# A nanobody interface on bacterial S-adenosylmethionine decarboxylase proenzyme

The nanobody described here covers a largely helical surface of a bacterial S-adenosylmethionine decarboxylase proenzyme, together with the adjoining loops. This surface mixes tyrosine rings and small hydrophobic patches with acidic side chains and exposed backbone. All structures and binding outcomes below are computational predictions, and none comes from an assay.

Target sequence: MGKALGRHILLELSGCPYALLNDVEYVRKSLLEAAERAQVTIISDSFNMFNPHGVSGMVIIAESHISIHTWPEYGYAAIDVFTCGDSALPERAVEYLVEAFQPEEYTTYVVKRGILREEIPQAACEIDTRRVSCAG

Starting nanobody sequence: QVQLQESGGGLVQPGGSLRLSCAASGDNLDLRVAGWYRQSPGKQRELVATILESGLAHHVYSVKGRFTISRENAKNAWYLQMNSLKPEDTGVYYCHAMGLFGRRSWGQGTQVTVSS

Folding the sequences together gives this model.
Amino acid sequence: MGKALGRHILLELSGCPYALLNDVEYVRKSLLEAAERAQVTIISDSFNMFNPHGVSGMVIIAESHISIHTWPEYGYAAIDVFTCGDSALPERAVEYLVEAFQPEEYTTYVVKRGILREEIPQAACEIDTRRVSCAG
Amino acid sequence: QVQLQESGGGLVQPGGSLRLSCAASGDNLDLRVAGWYRQSPGKQRELVATILESGLAHHVYSVKGRFTISRENAKNAWYLQMNSLKPEDTGVYYCHAMGLFGRRSWGQGTQVTVSS
């Protein structure tokens, strides 16, 4: 059975409310709570607010990291949740972040990292696209 | 099917206060996100405040410090305490929810008028 060192979930959020993506403290608190939900060990965080809009940030965890960059002007955020180890639950972070930023749609890519056998399979990436709301 | 009922709107003087309430009813209530939107005359509906099941809240800049959203998860209800009201806050306020599987629900709206 093949074993990967880590799982890397890339999360695309589309149709998010501008105000949620353009508030650096809200973004920071959301990622910190997502990390708690993923049952990982938070080490530090760093977040930056750009002028006139946008947030970029990262939470360093013992298991790797969770990071984000927002484009509030497009209602878009790019997030990655990278974890190693058997106890981490990165899907819980993804669930929470979708709730926190309230996108009209989102897509996840699940990538296995650090595959230590001599195969590089096309199946190392799984794609899932979901529409989480009906816009009113 | 989730149904949302607002209450607490009305006419108030500048500097006054109102408390809006939203009660959710229906089948399969699992309200992950609760919020309030408003629509001012001649403008599009805009987010005012939102609160997650976890208790994490967001208030838009124009109301921060004056409005406070809260929720009672056990009652499937949430509230908007509006203090220091300004004429610019005049509009129709809609409660909003997003449930499991992304289903969004809206109330019918309650009028808030801030006028001297």
């Amino acid at each position: 059975m093949g074993k990967a060192l880590g799982r890397h979930i890339l999360l695309e959020l589309s149709g998010c409310p501008y105000a949620l993506l353009n508030d650096v403290e809200y973004v920071r608190k959301s990622l910190l709570e997502a990390a708690e939900r993923a049952q990982v060990t938070i080490i530090s965080d760093s977040f930056n607010m750009f002028n006139p809009h946008g947030v970029s940030g990262m939470v360093i965890i013992a298991e790797s990291h969770i990071s984000i960059h927002t484009w509030p002007e497009y209602g878009y955020a790019a997030i990655d949740v990278f974890t190693c180890g058997d106890s981490a639950l990165p899907e819980r972070a993804v669930e929470y972040l979708v709730e926190a930023f309230q996108p009209e749609e989102y897509t996840t890519y699940v990538v296995k990292r650090g595959i230590l056998r001599e195969e590089i399979p096309q199946a190392a990436c799984e794609i899932d696209t979901r529409r989480v709301s009906c816009a009113g | 099917q989730v149904q949302l009922q607002e209450s607490g709107g009305g006419l108030v003087q500048p500097g006054g206060s109102l408390r809006l309430s939203c009660a959710a009813s229906g089948d399969n209530l699992d309200l992950r996100v609760a919020g309030w939107y408003r629509q001012s005359p001649g403008k599009q509906r805009e987010l005012v405040a939102t609160i997650l099941e976890s208790g994490l809240a967001h208030h838009v800049y124009s109301v921060k410090g004056r409005f406070t959203i809260s929720r009672e998860n056990a009652k499937n209800a949430w509230y908007l305490q509006m203090n220091s009201l300004k004429p610019e806050d005049t509009g129709v306020y809609y409660c909003h929810a997003m449930g499991l599987f992304g289903r969004r629900s809206w109330g019918q709206g309650t009028q808030v008028t801030v006028s001297s």

Residues are numbered sequentially along each chain, without a standard antibody scheme. Each mutant is made from and compared with the parent, meaning the best design so far. All changes are in the binder.

In the starting model, the binder's CDR1 lies against target Glu99 and Gln102. CDR2 covers target residues from Ala19 to Ser30, as well as Tyr96, while CDR3 reaches target Gln102 and Ser133.

## The CDR3 edge

The Arg104Gln mutant is predicted to lose much of its affinity. In the parent, this CDR3 arginine hydrogen-bonds to the backbone of target Gln102 and rests against target Ser133. With glutamine, no reliable binding pose emerges. The shorter, neutral side chain probably cannot match the reach and hydrogen-bond donors of arginine, and the parent is kept.

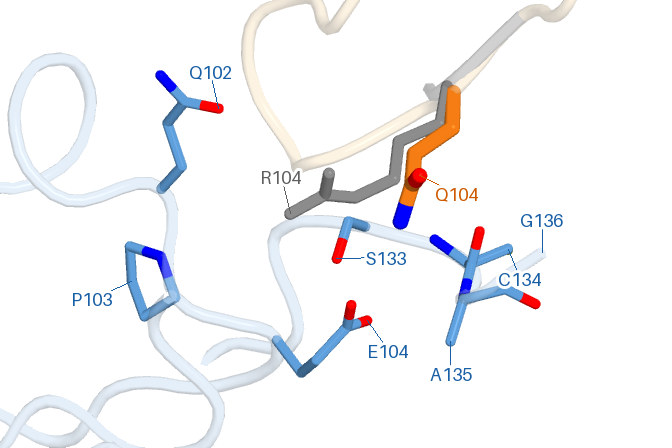
Arg104Gln laid onto the parent's pose near target Gln102, Pro103 and Ser133, with the old side chain gray, the new one orange and target residues blue. In every panel, a dashed line is a polar contact in that particular model; the description keeps to bonds found in a majority of the models.

Gly102Ser, also in CDR3, is computed to stabilize binding, and this mutant becomes the parent. Glycine makes a backbone-to-backbone hydrogen bond with target Ser133, whereas serine only grazes target Val98, Pro103 and Tyr106. These contacts do not explain the gain, although serine may help by making the loop less flexible.

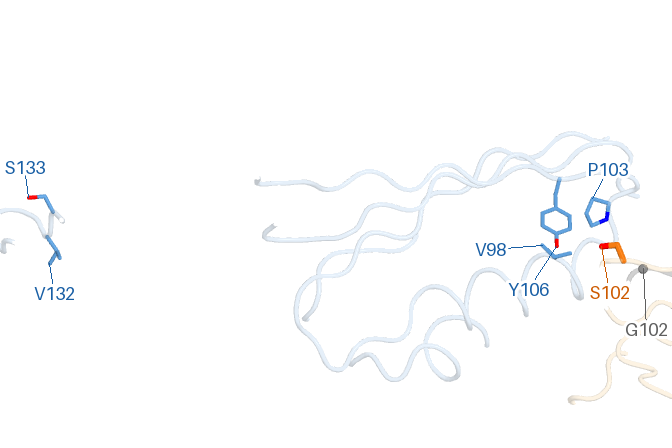
Gly102Ser with target Val98, Pro103, Tyr106, Val132 and Ser133.

## CDR2 against the target helices

With Ser54Ala + Ala57Ser, the nanobody is predicted to bind more loosely than the parent, and neither change is retained. Alanine at 54 lacks the hydroxyl that bonds to target Tyr96 and only brushes that residue and target Arg37. Position 57 stays at the fringe of target Tyr26, and binder Ser102 gains a hydrogen bond to the backbone of target Pro103. The missing hydroxyl is a plausible cause, but the two changes are not separated.

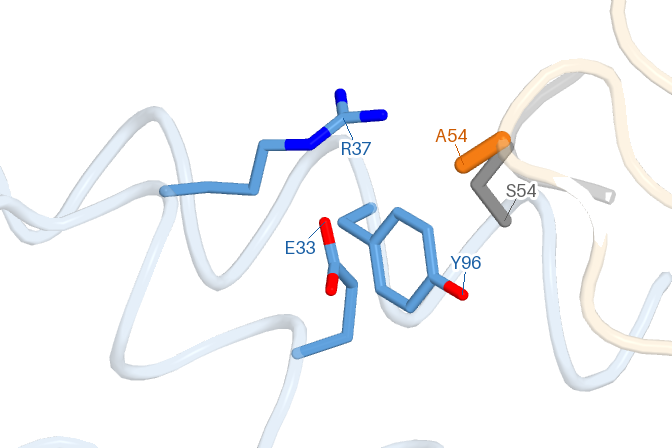
Ser54Ala with target Glu33, Arg37 and Tyr96.

Leu56Ile brings a decline in predicted affinity, so leucine stays. Leucine lies against target Tyr26 and Lys29. Isoleucine keeps Tyr26 but trades Lys29 for Glu33, and the bond from binder Ser54 to target Tyr96 disappears. Branching closer to the backbone may suit this helical surface less well, even with the same size and hydrophobicity.

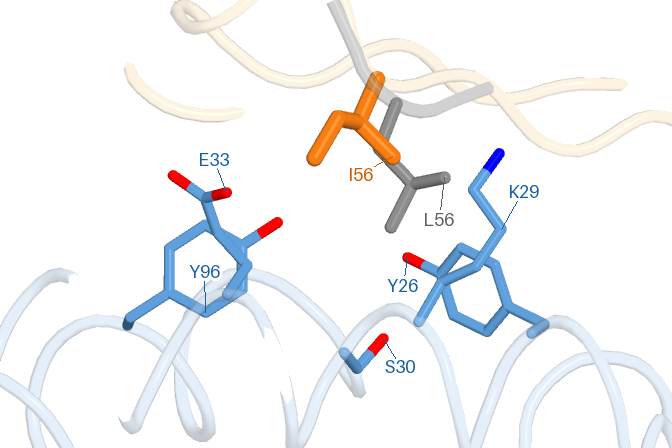
Leu56Ile with target Tyr26, Lys29, Ser30, Glu33 and Tyr96.

Against the parent, Leu52His ranks higher for modelled binding and is carried forward. Leucine makes nonpolar contact with target Tyr96 and Ala100. Histidine keeps the Tyr96 contact and adds a hydrogen bond to target Glu99, suggesting that a polar ring suits a site bordered by both an aromatic and an acidic residue. Framework Val60 also settles against target Ala19. The gain comes despite loss of the bond from binder Ser54 to target Tyr96.

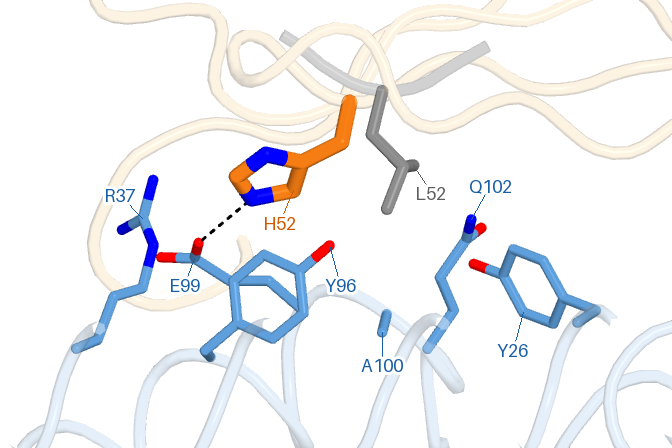
Leu52His with target Tyr26, Arg37, Tyr96, Glu99, Ala100 and Gln102.

## Around target Glu99 and Gln102

The Ser54Thr + Arg104Leu mutant suffers a large loss of predicted affinity and is set aside. In the parent, Arg104 bonds to the backbone of target Gln102 and Pro103, while Ser54 makes only glancing contacts. The mutant adopts a different pose, with Leu104 against target Glu99 and Thr54 lacking any consistent partner. Leucine cannot supply arginine's side-chain hydrogen bonds, which may account for the move, though threonine could contribute.

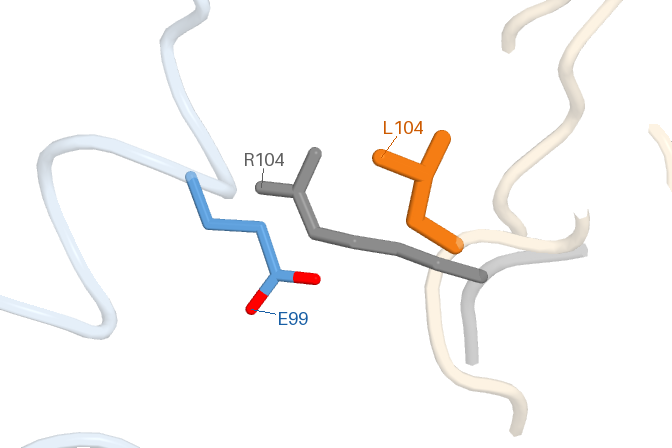
Arg104Leu near target Glu99, with the parent laid onto the mutant's pose.

Arg103His + Arg104Leu is computed to be strongly destabilizing for binding, leaving the parent unchanged. Binder Arg103 has no persistent target contact, whereas Arg104 holds the target backbone, and the mutant yields no dependable pose. The earlier result with Arg104Gln alone makes position 104 the likelier cause. However, this pair also removes a second positive charge near an acidic surface.

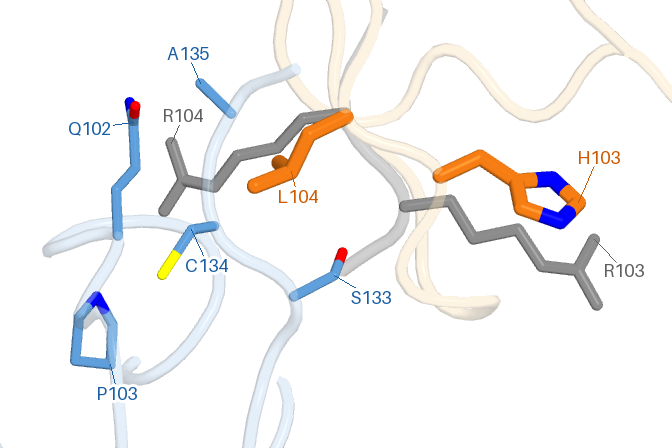
Arg103His + Arg104Leu laid onto the parent's pose near target Gln102, Pro103 and Ser133.

His52Val is expected to give a much looser binder than the parent and is not adopted. Histidine both rests on target Tyr96 and bonds to target Glu99, while the valine mutant cannot be placed with confidence. Valine has no polar side-chain group and is probably too short to cover the tyrosine well.

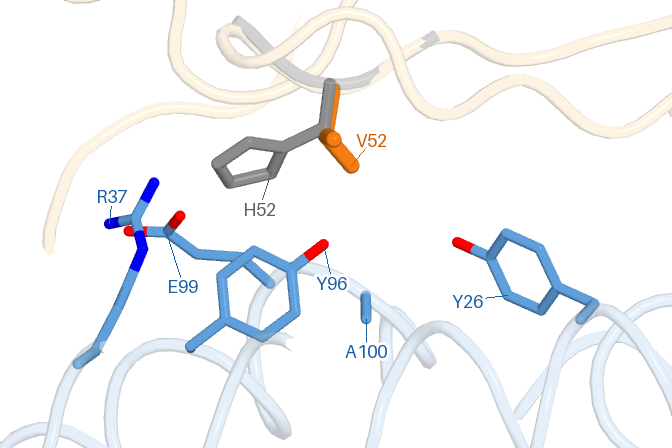
His52Val with target Tyr26, Arg37, Tyr96, Glu99 and Ala100.

Met98His, in CDR3, produces a steep decline in predicted affinity, and the parent stands. Methionine lies along target Glu99 and Gln102, but with histidine the model settles on no credible complex. A rigid ring may fit poorly in a space that a flexible, unbranched chain can occupy.

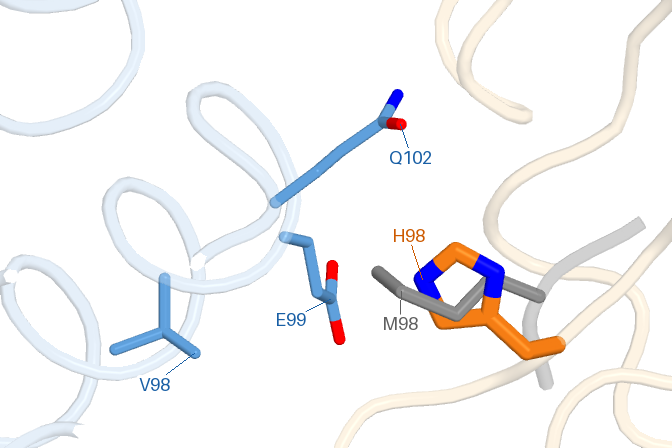
Met98His with target Val98, Glu99 and Gln102.

Compared with the parent, Asn28Asp + Met98Thr ranks higher for computed binding, and both changes pass into the new parent. Position 28, in CDR1, has no lasting target contact before or after. Threonine at 98 replaces methionine's packing with a hydrogen bond to target Gln102. Binder Thr50 loses its own bond to that glutamine, and binder Ser54 regains its bond to target Tyr96. A compact polar residue at 98 offers a reasonable explanation, but an indirect or electrostatic effect of Asp28 cannot be excluded.

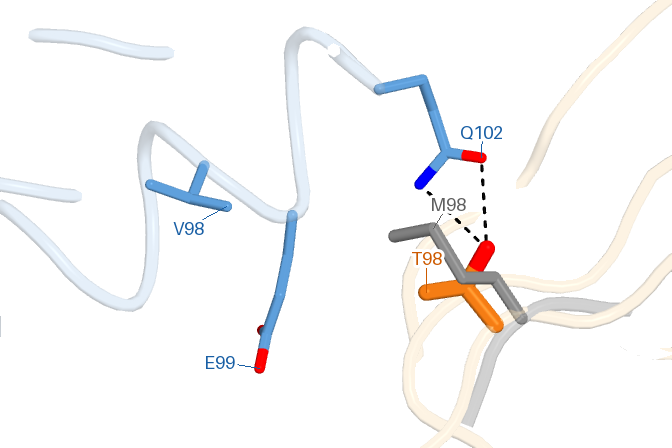
Met98Thr with target Val98, Glu99 and Gln102.

## The CDR2 strands and neighbouring CDR3 positions

The His52Leu + His58Phe mutant loses affinity in the prediction and is not retained. Leu52 contacts target Tyr96 and Ala100 but cannot bond to Glu99. Phe58 covers the same target residues as histidine, namely Ala19, Leu20, Asp23 and Tyr26, but forfeits the hydrogen bonds to Asp23 and the Ala19 backbone. The bond to target Gln102 also passes from binder Thr98 back to Thr50. Packing alone appears not to replace the polar contacts, though the cost cannot be divided between the two changes.

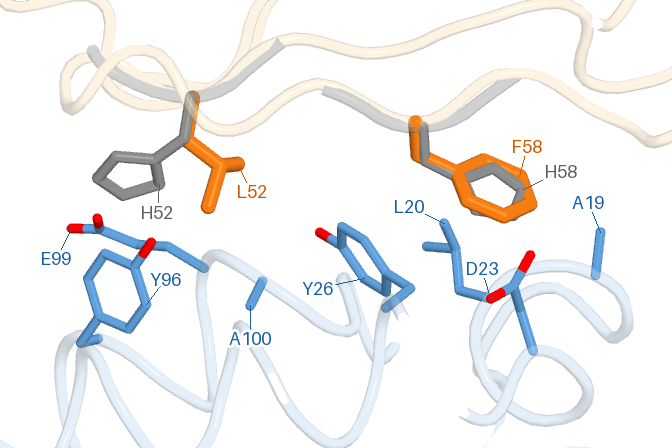
His52Leu + His58Phe with target Ala19, Leu20, Asp23, Tyr26, Tyr96, Glu99 and Ala100.

His58Phe + Ser102Gly is modelled as severely destabilizing for binding, so the parent remains. No convincing pose is found. The pair removes the hydrogen-bonding groups of His58 and reverses the earlier favorable change at binder position 102, where serine now lightly touches target Val98 and Tyr106. Either change, or both, could be responsible.

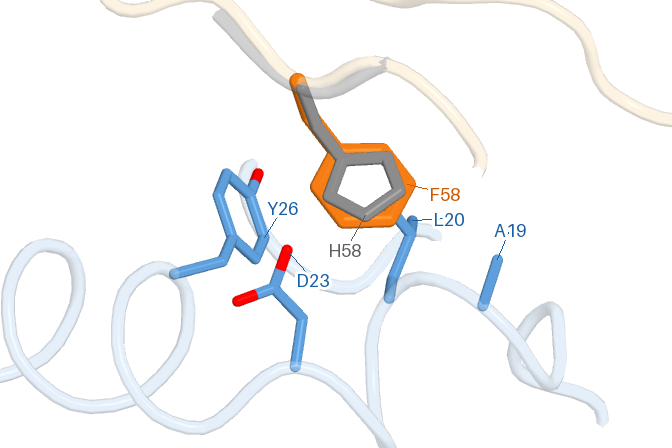
His58Phe laid onto the parent's pose near target Ala19, Leu20, Asp23 and Tyr26.

With Thr50Ser + His96Phe, predicted binding is far looser than in the parent, and the pair is dropped. Both parent residues make only marginal contact, Thr50 with target Leu20 and Tyr26, and His96 with target Gln102. In the mutant, Ser50 bonds to Gln102 and Phe96 presses against it, but the pose shifts. Binder Ser54 and Thr98 lose their hydrogen bonds, and binder Leu56 leaves target Ser30. The local gains seem to come at the expense of the wider fit.

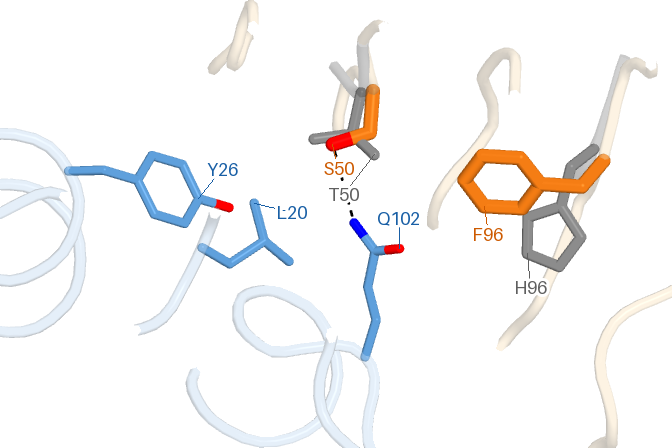
Thr50Ser + His96Phe with target Leu20, Tyr26 and Gln102.

His52Leu alone causes a sharp decline in computed affinity, and histidine is kept. The mutant has no reliable pose, consistent with a valuable role for the bond to target Glu99. Yet leucine supports a pose both in the starting design and alongside Phe58, so its effect appears to depend on the surrounding sequence. The contacts do not explain why the single change fares worse than that pair.

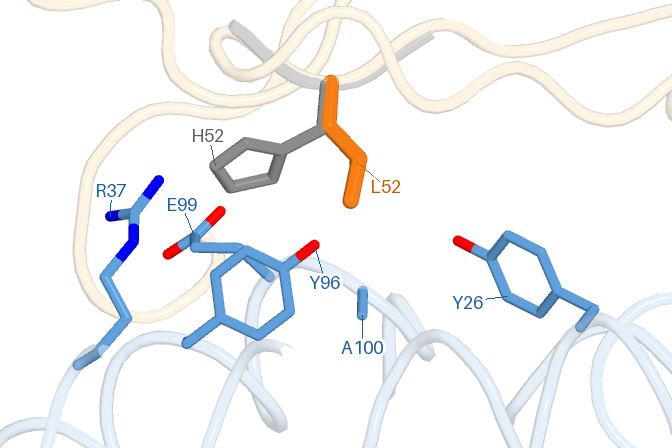
His52Leu with target Tyr26, Arg37, Tyr96, Glu99 and Ala100.

Relative to the parent, His52Leu + Ser102Gly ranks far lower for predicted binding and is not carried forward. It removes the histidine that bridges target Tyr96 and Glu99, along with the lightly contacting serine, and again gives no trustworthy pose. Because His52Leu alone does the same, this mutant says little about position 102 beyond showing that glycine offers no rescue.

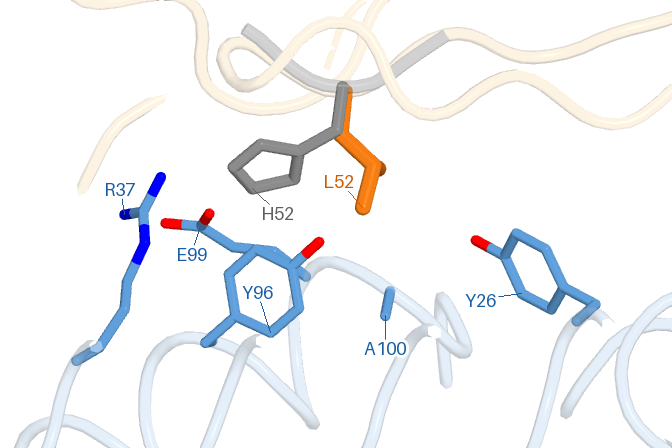
His52Leu, from the His52Leu + Ser102Gly mutant, with target Tyr26, Arg37, Tyr96, Glu99 and Ala100.

## What the target surface favors

The best design carries Asn28Asp + Leu52His + Met98Thr + Gly102Ser. It is predicted to bind far better than the starting nanobody, with a confidently modelled interface.

Final nanobody sequence: QVQLQESGGGLVQPGGSLRLSCAASGDDLDLRVAGWYRQSPGKQRELVATIHESGLAHHVYSVKGRFTISRENAKNAWYLQMNSLKPEDTGVYYCHATGLFSRRSWGQGTQVTVSS

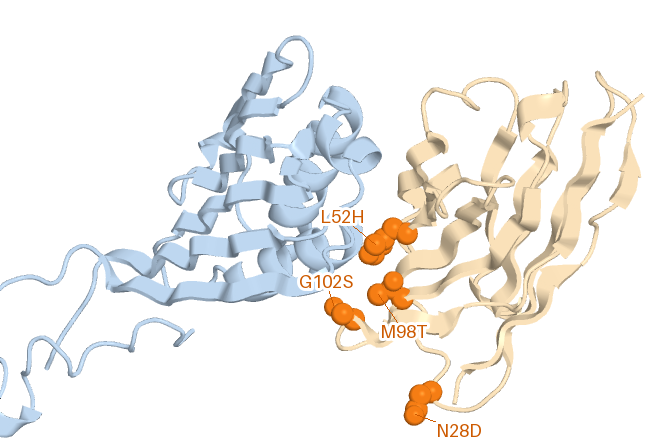
The final complex, with the target pale blue, the binder pale orange and side chains that differ from the start shown as orange spheres.

The predictions favor side chains that meet both the shape and the polar groups of this surface. Binder position 52 does best with histidine, which lies on target Tyr96 and bonds to Glu99. Position 104 favors arginine, a long donor that reaches the backbone of target Gln102 and Pro103. His58 combines packing with bonds to target Asp23 and the Ala19 backbone, although it is replaced only in paired changes.

Elsewhere on the binder, the models prefer leucine at 56, against target Tyr26, Lys29 and Ser30, and serine over glycine at 102. Small hydroxyl-bearing residues appear to suit position 54, facing target Tyr96, when serine is used, and position 98, facing target Gln102, when threonine is used. Neither is tested in isolation.

Several unvaried binder residues complete the modelled interface. Arg32 forms salt bridges with target Glu95 and Glu99, and Lys64 forms one with target Asp23. Val33 lies against target Glu99 and Gln102, while framework Leu47 and Val60 cover target Pro17, Ala19 and Leu20.

The predictions argue against replacing Arg104, placing aliphatic residues at 52, or introducing isoleucine at 56 or histidine at 98. They also disfavor new local contacts that pull the rest of the nanobody out of position.